# Tuning a minibinder against a Lysinibacillus cobinamide kinase

A tryptophan on a β-strand, surrounded by binder phenylalanines in the starting model, was the most distinctive residue of this site. It belongs to adenosylcobinamide kinase/adenosylcobinamide-phosphate guanylyltransferase from Lysinibacillus, here the target of a 69-residue, three-helix minibinder. All structures were computed, and each effect on binding was predicted from the modelled interface rather than measured.

Target sequence: MHVFIGGAYNGKTAYVERLLKDDHYTIIDGELPDVAPDCDALIIKNLEQWLVKRNLEEDEAIIHHILTTLKSLEKNCVVYMIVTDMGRGVVPMEKQARLLRDTCGRLYQALFAEAQQVNRIWYGIAERIK

Starting binder: MDPQTRRFAAVFYSYSEAQKEEFRRNAPEARASLYYIAKDLAGYSPEEVDRYIARFDYFVRVVAFGLPN

Modelled complex:
Amino acid sequence: MHVFIGGAYNGKTAYVERLLKDDHYTIIDGELPDVAPDCDALIIKNLEQWLVKRNLEEDEAIIHHILTTLKSLEKNCVVYMIVTDMGRGVVPMEKQARLLRDTCGRLYQALFAEAQQVNRIWYGIAERIK
Amino acid sequence: MDPQTRRFAAVFYSYSEAQKEEFRRNAPEARASLYYIAKDLAGYSPEEVDRYIARFDYFVRVVAFGLPN
Repeated sequence: MHVFIGGAYNGKTAYVERLLKDDHYTIIDGELPDVAPDCDALIIKNLEQWLVKRNLEEDEAIIHHILTTLKSLEKNCVVYMIVTDMGRGVVPMEKQARLLRDTCGRLYQALFAEAQQVNRIWYGIAERIK
Repeated sequence: MDPQTRRFAAVFYSYSEAQKEEFRRNAPEARASLYYIAKDLAGYSPEEVDRYIARFDYFVRVVAFGLPN
């Protein structure tokens, strides 16, 4: 699995699409797929939109489910995770926003551990972190 | 200047003046993001984190702001 992380307007999706321009790829936006589509490469982006719909007080089980699903998807295609860094700065006052930030932080640590490569994208430029 | 910083500079210089100014305004946040990613998400040693931060600080100072090294 390859992970791409950066701010919301840093050009992450455009960078990954240029990388895969000659491949058969599918983009899944805001959802966690149960079954791999018929493609060589699967881009999963905006997973926080799927996460926010879950009961984040049970985040250990949710993170385990995500990782298990991603491992299953990798049996059929190369997975590209595009994630927005959310864990910096002032802790949100709203309980739901705080839970999402904390869950994303734990998820991203787990993704970094599982990933073959991690790239930070800023202003359209990739910097290899792992 | 190392090859990676030269590549970053080439991309930065291709931006509009408005995009360059937005980068300058957000450079403190970009620095905090790099620190968080390297230290907390990747779990890198202080020495490794310092190398990533030093390269970023050089880019901001010399390339983005045009200041002496």

The tryptophan, W122, lay in a stretch of target strands and loop running from R120 to K130. Nearby were a helix bearing Y108, Q109 and F112, and a loop bearing D85, G87 and R88. Below, residues numbered up to 69 are the binder's unless stated otherwise, and higher numbers are always the target's. Each candidate was made from, and compared with, the best design so far, called the reference.

## Helix 2 and the flanking contacts

Y36S+R55N came out far behind the starting design in the prediction. Y36 on helix 2 had rested against G87 and R88, while R55 on helix 3 had formed a salt bridge with E127. The candidate could not be placed reliably on the target, so the loss of the ring, the charge or both may have been responsible.

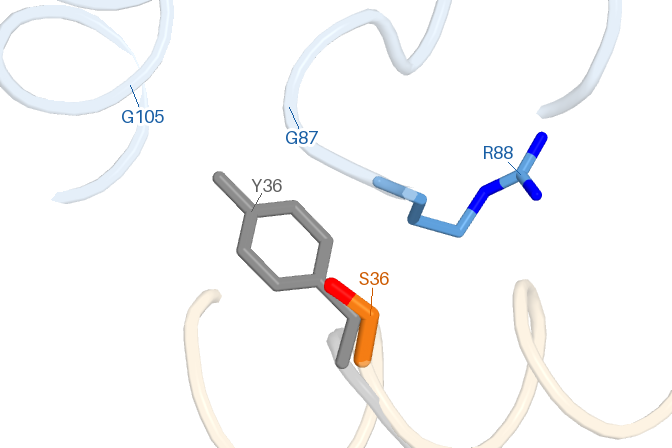
Y36S near target G87, R88 and G105, with the variant laid onto the earlier pose, the old side chain gray, the new one orange and target residues blue. Dashes in these pictures mark polar contacts in a single prediction; the discussion ignores those that don't recur across predictions.

With F23R+A42V+R55N, predicted affinity was lower. On helix 2, R23 still lay against W122 and Y123 and added a hydrogen bond to the Y123 backbone, and V42 stayed on F112. However, N55 gave up the E127 salt bridge, F8 left W122 and I37 left F112. These losses may have outweighed the gains, though no single edit could be blamed.

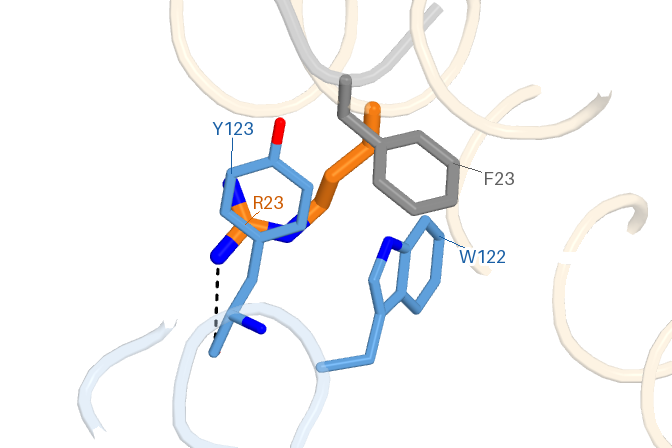
F23R beside target W122 and Y123.

R7V+E29T+Y44W was predicted to be severely damaging. Valine on helix 1 dropped the hydrogen bond from R7 to the A126 backbone, and threonine on helix 2 dropped the salt bridge from E29 to R88. In the loop after helix 2, W44 still touched I129 but lacked the tyrosine's hydrogen bond to that backbone. Each edit thus removed a polar link, and their shares of the cost were inseparable.

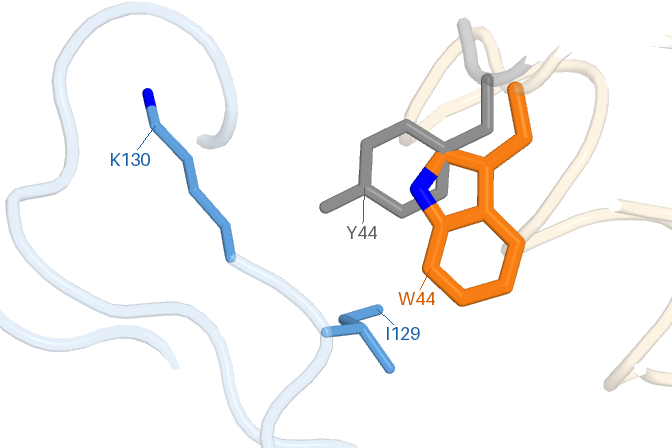
Y44W beside target I129 and K130.

## The pocket beside F112

Predicted affinity fell sharply with A42K alone. At the end of helix 2, lysine kept the alanine's contact with F112 and even reached the I129 backbone with a hydrogen bond. Packing shifted elsewhere, though, as I37 lost F112, F8 lost W122 and S33 lost R88. A plausible reading is that a small residue here let the helix seat properly.

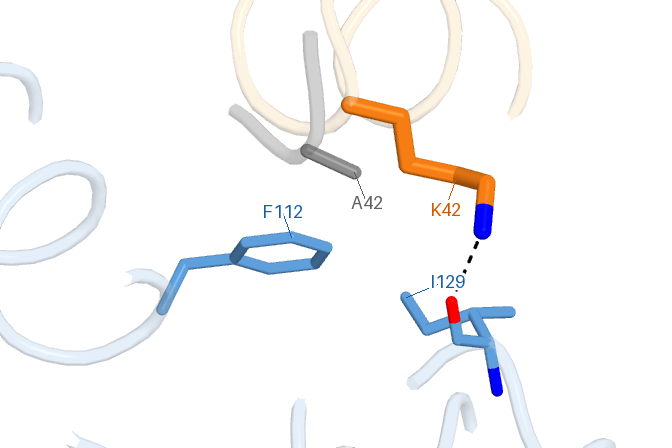
A42K with target F112 and I129.

The conservative edit I37V came out behind in the prediction. From helix 2, isoleucine had touched target I5, F112, R120 and I129. Valine, one carbon smaller, no longer reached R120, and the hydrogen bonds from R7 and Y52 to the target backbone also disappeared. This suggested that underfilling the pocket could loosen contacts well beyond it.

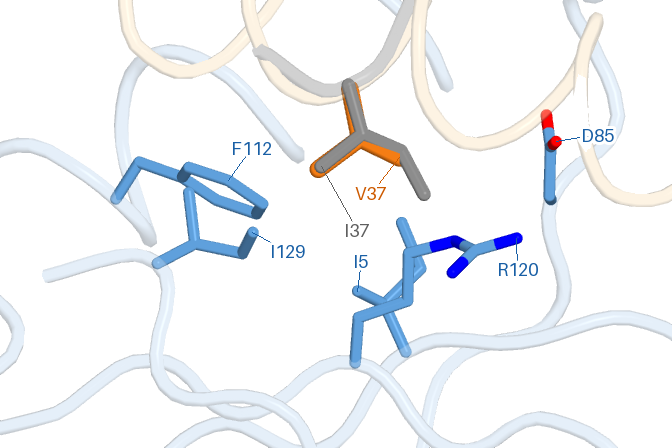
I37V among target I5, D85, F112, R120 and I129.

## The E127 strand and the Y123 loop

Y52R raised predicted affinity and became the reference. On helix 3, tyrosine had lain against E127 and I129 while hydrogen bonding to the R128 backbone. Arginine preserved that bond and traded the packing for a salt bridge with E127. Its positive, hydrogen-donating tip probably suited a spot offering both a carboxylate and exposed backbone.

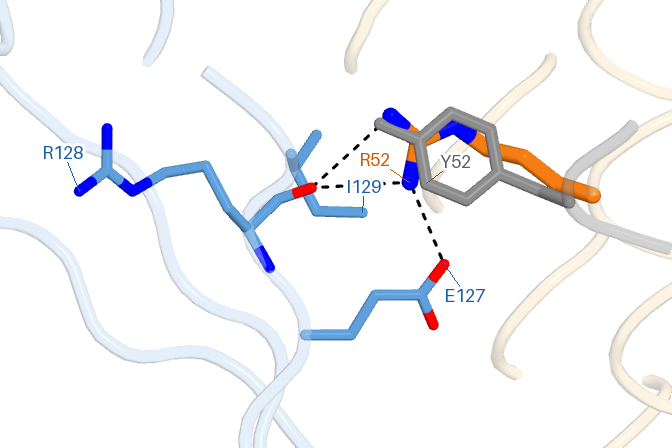
Y52R alongside target E127, R128 and I129.

Y15H+E29R came out ahead in the prediction, and both edits were carried forward. In the loop after helix 1, histidine kept the hydrogen bond to the Y123 backbone without the tyrosine's packing. R29 lost the glutamate's salt bridge to R88 and found no lasting partner. The contacts did not explain this gain.

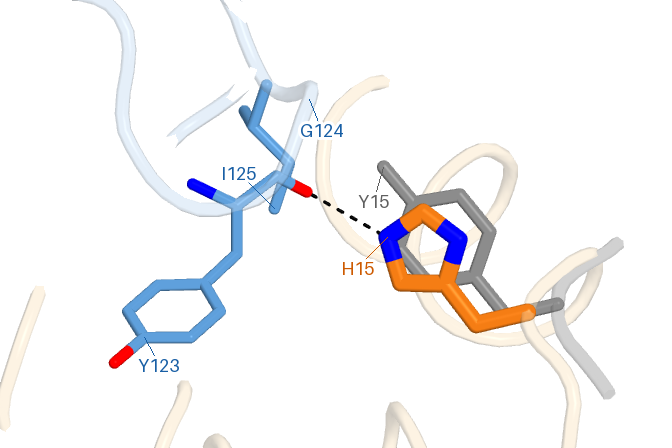
Y15H near target Y123, G124 and I125.

## The hydrophobic surface from F112 to W122

For I37Y+D40E+Y44V, predicted affinity was far lower. In the reference, I37 had filled its pocket, D40 had made a backbone hydrogen bond with Q109, and Y44 had held I129. No dependable bound arrangement emerged for the candidate. Tyrosine may have overfilled the pocket while valine fell short of I129, but neither idea was tested alone.

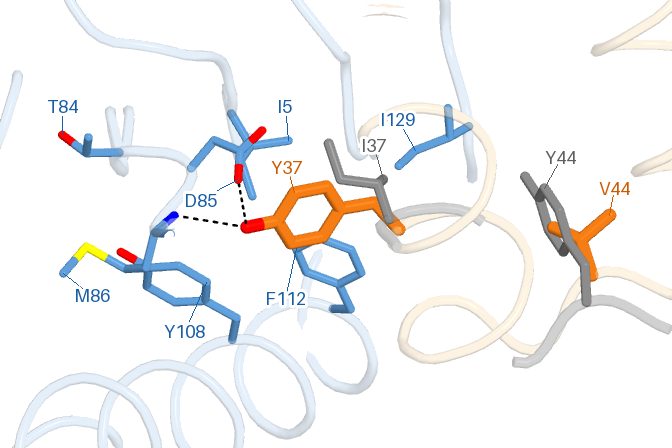
I37Y and Y44V with target residues including I5, Y108, F112 and I129.

F56I was predicted to be damaging. This helix 3 position touched W122 both before and after, so a lost partner was not the explanation. A flat phenyl ring probably covered the tryptophan better than a branched aliphatic chain could.

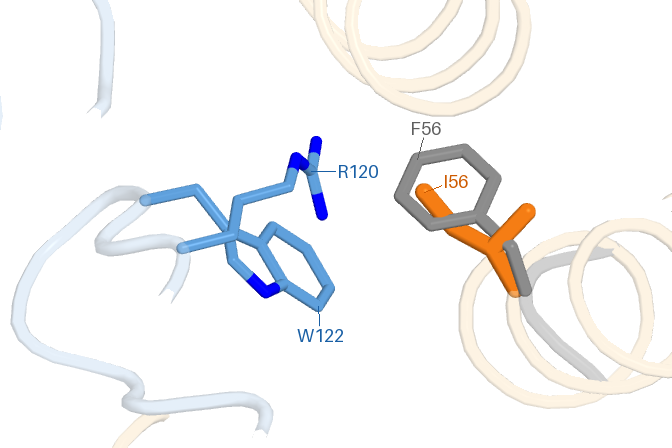
F56I beside target R120 and W122.

The candidate F8V+L41K+R52L finished far behind in the prediction. F8 on helix 1 had spanned W122, I125 and E127, L41 on helix 2 had covered Y108 and F112, and R52 had paired with E127. The new placement was too uncertain to interpret. Shrinking a ring, putting a charge on a nonpolar patch and removing a salt bridge were all plausible costs.

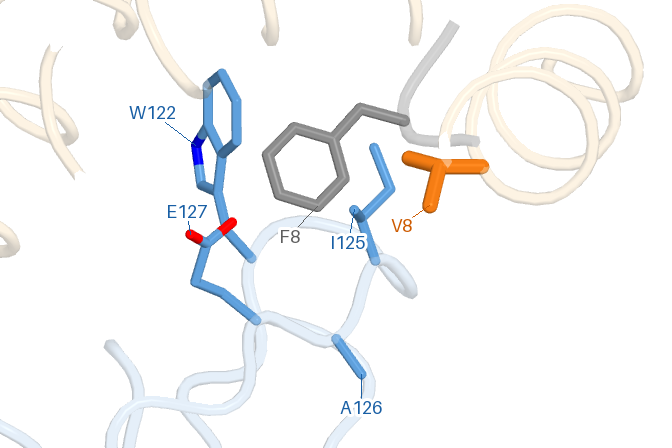
F8V near target W122, I125, A126 and E127.

Predicted affinity fell steeply with F8L+Y44T. Leucine retained I125 but reached neither W122 nor E127, and threonine lost both the packing and the backbone hydrogen bond at I129. Both replacements seemed too short to do what the aromatic residues had done, although their effects could not be separated.

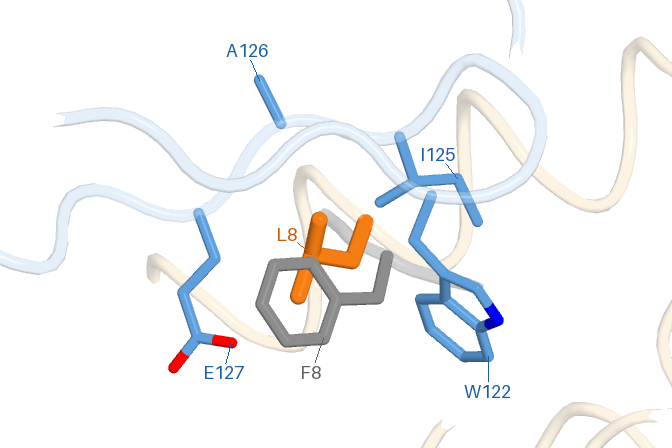
F8L with target W122, I125, A126 and E127.

## The D85 to R88 loop and the strand face

Y36Q lowered predicted affinity. In this reference the tyrosine had lain over G87, whereas glutamine leaned on R88 instead, and A42 lost touch with F112. Glycine leaves the backbone accessible, which may be why a broad ring served better here than a flexible amide.

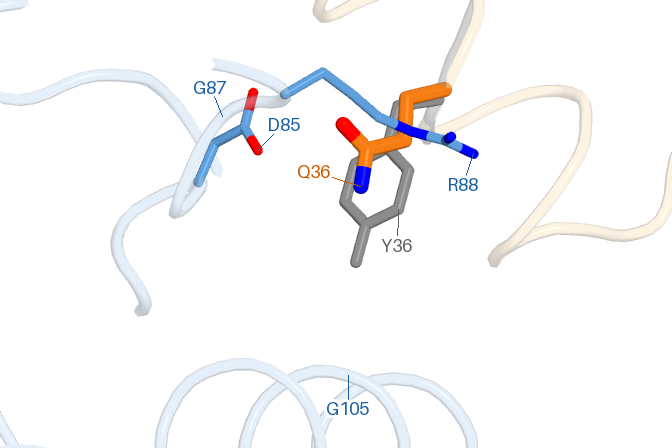
Y36Q near target D85, G87, R88 and G105.

F8Q+F23V+R52Y was predicted to be tolerated, coming out about level, and the reference was retained. Q8 gave up W122 and E127 but kept I125 and hydrogen bonded to the A126 backbone. V23 still touched W122 and Y123, while Y52 exchanged the arginine's contacts for packing and a backbone hydrogen bond at I129. New hydrogen bonds from Q4 to the R128 backbone and from N26 to Y123 may have helped offset the losses.

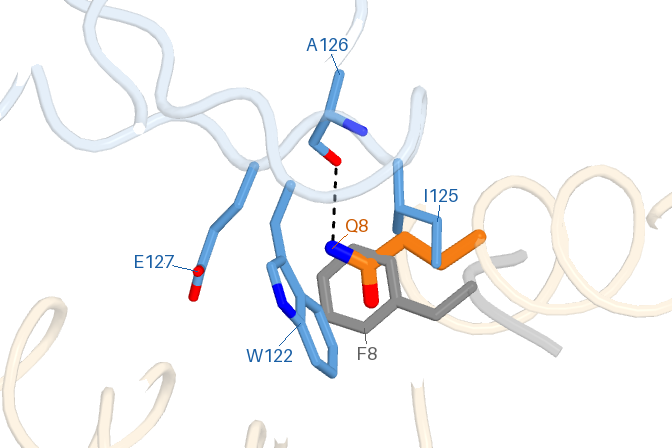
F8Q beside target W122, I125, A126 and E127.

V11I+S33R+Y36F gave much lower predicted affinity. I11 on helix 1 stayed on I125, and F36 touched R88 where tyrosine had touched G87. On helix 2, R33 replaced the serine's hydrogen bond to D85 with a salt bridge, packing and a backbone hydrogen bond. These favorable-looking contacts left the result unexplained, although a bulky cation near R88 or the missing tyrosine hydroxyl could have contributed.

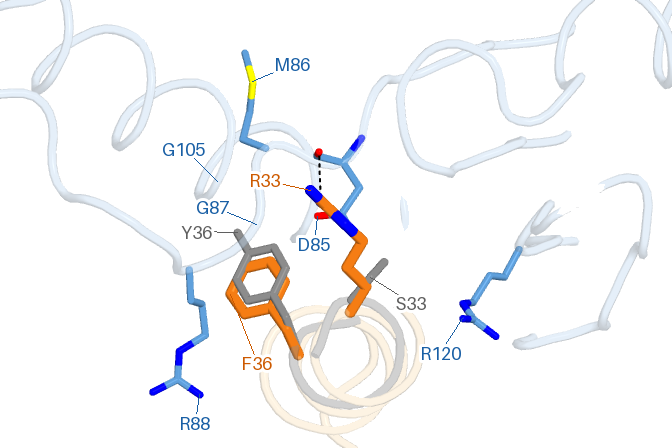
S33R and Y36F with target residues including D85, G87, R88 and R120.

The pair Y36L+F56I was predicted to be highly damaging. It removed the rings that had covered G87 and W122, and the binder no longer settled into a trustworthy position. Since F56I alone had cost less, Y36L probably added to the damage.

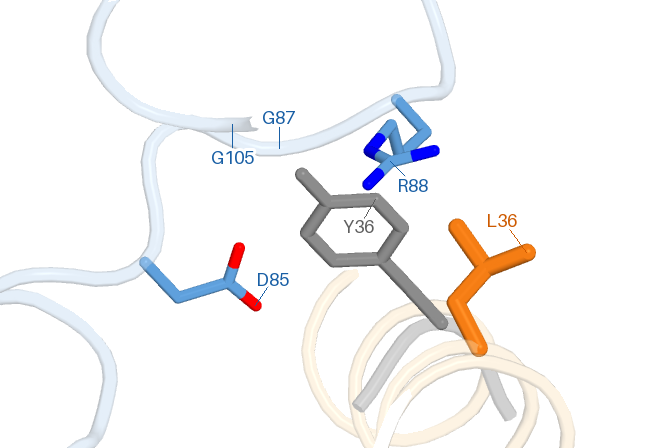
Y36L near target D85, G87, R88 and G105.

Predicted affinity rose with H15N+R29E+S33D, which became the reference. N15 maintained the hydrogen bond to the Y123 backbone. The restored E29 and the new D33 each formed a salt bridge with R88, although D33 gave up the serine's hydrogen bond and sat close to the like-charged D85. Packing also spread, with V11 reaching G124, Y36 reaching D85 and F59 reaching I125. Attraction to R88 may have outweighed the repulsion, but no edit was isolated.

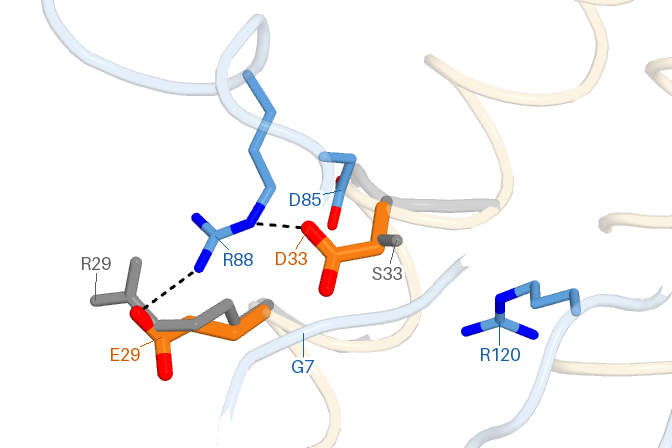
S33D and R29E with target G7, D85, R88 and R120.

F8Y+E29Y+Y36R came out behind this reference in the prediction. Y8 kept all the phenylalanine's partners, whereas Y29 lost R88. R36 paired with D85 and both touched and hydrogen bonded to G87, but it too left R88. Poorer coverage of that target arginine was one possible cause.

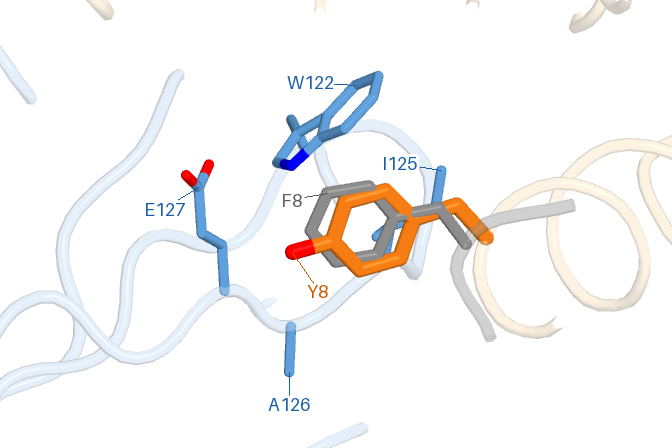
F8Y alongside target W122, I125, A126 and E127.

## The stretch from Y123 to K130

With N15F+D40N+R52F, predicted affinity fell a long way. N40 preserved the backbone hydrogen bond with Q109. F15 touched Y123 without bonding to its backbone, and F52 lay on I129 in place of the arginine's links to E127 and R128. Nonpolar contact appeared to be a poor exchange for these polar interactions.

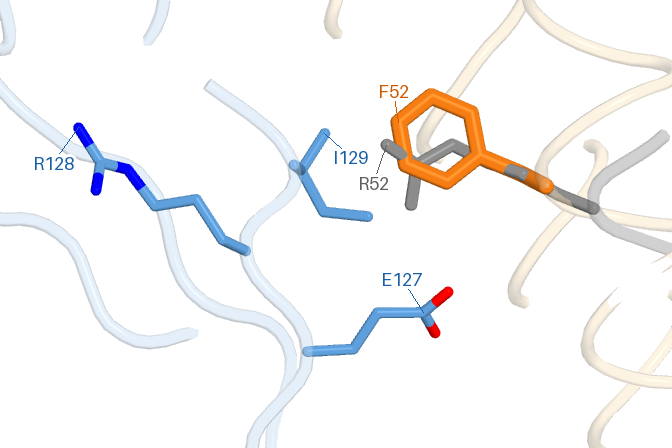
R52F beside target E127, R128 and I129.

F8R+A9K+A42L ended far behind the reference in the prediction. R8 lost all of the phenylalanine's packing, and K9, like the alanine before it, had no stable target partner. L42 extended beyond F112 to I129 and K130, while I37 lost F112 and N15 lost its bond to Y123. The same I37 contact had vanished with valine and lysine at position 42, hinting at crowding there, though the helix 1 edits may also have mattered.

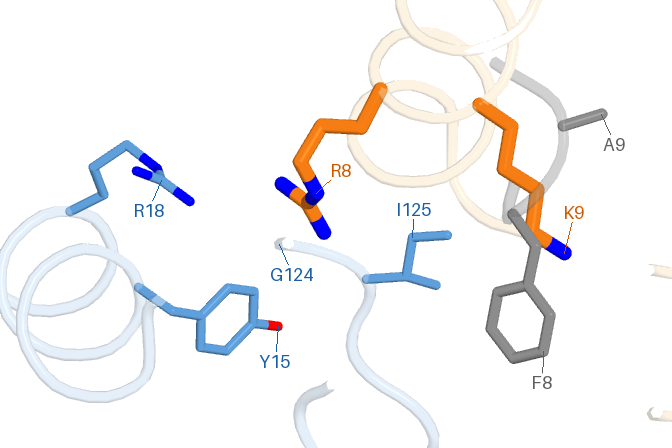
F8R and A9K, with the old binder laid onto the new pose, near the target's Y15, R18, G124 and I125.

## The whole interface

The best design came from the H15N+R29E+S33D candidate. Because position 29 had returned to glutamate, it differed from the start by only Y15N+S33D+Y52R. Its predicted affinity was far higher than the starting binder's, and its interface was modelled with confidence.

Final binder: MDPQTRRFAAVFYSNSEAQKEEFRRNAPEARADLYYIAKDLAGYSPEEVDRRIARFDYFVRVVAFGLPN

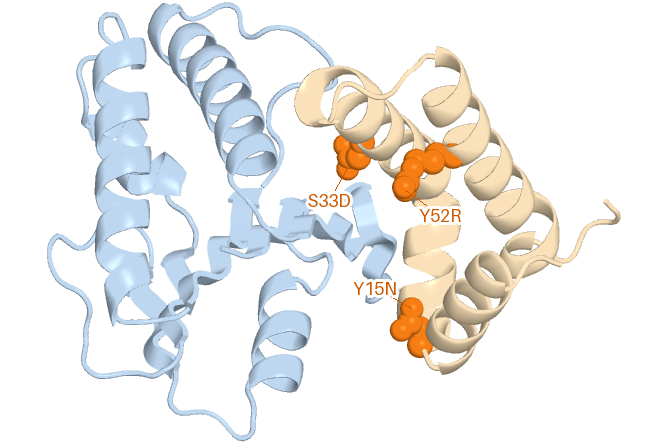
The whole final complex, with the target pale blue, the binder pale orange and the side chains that differ from the start as orange spheres.

The predictions favored a closely fitted hydrophobic center. F8, F23, F56 and F59 surrounded target W122, while I37, L41 and A42 met target F112. Single edits supported a ring at 56, isoleucine over valine at 37, alanine over lysine at 42, and tyrosine over glutamine at 36, against target G87. F8 and F23 were replaceable in one combination that brought new hydrogen bonds.

Around that center, the predictions favored matched polar groups, most clearly arginine at 52 beside target E127. Support for acids at 29 and 33 facing target R88, a compact hydrogen-bonding residue at 15, and keeping Y44 and R55 came only from combined edits. The changes to avoid, by these predictions, were enlarging 42, resizing 37, replacing Y36 and trading hydrogen bonds to the target backbone for nonpolar bulk. An extra hydrogen bond or salt bridge did not by itself ensure higher predicted affinity, especially when the surrounding packing was disturbed.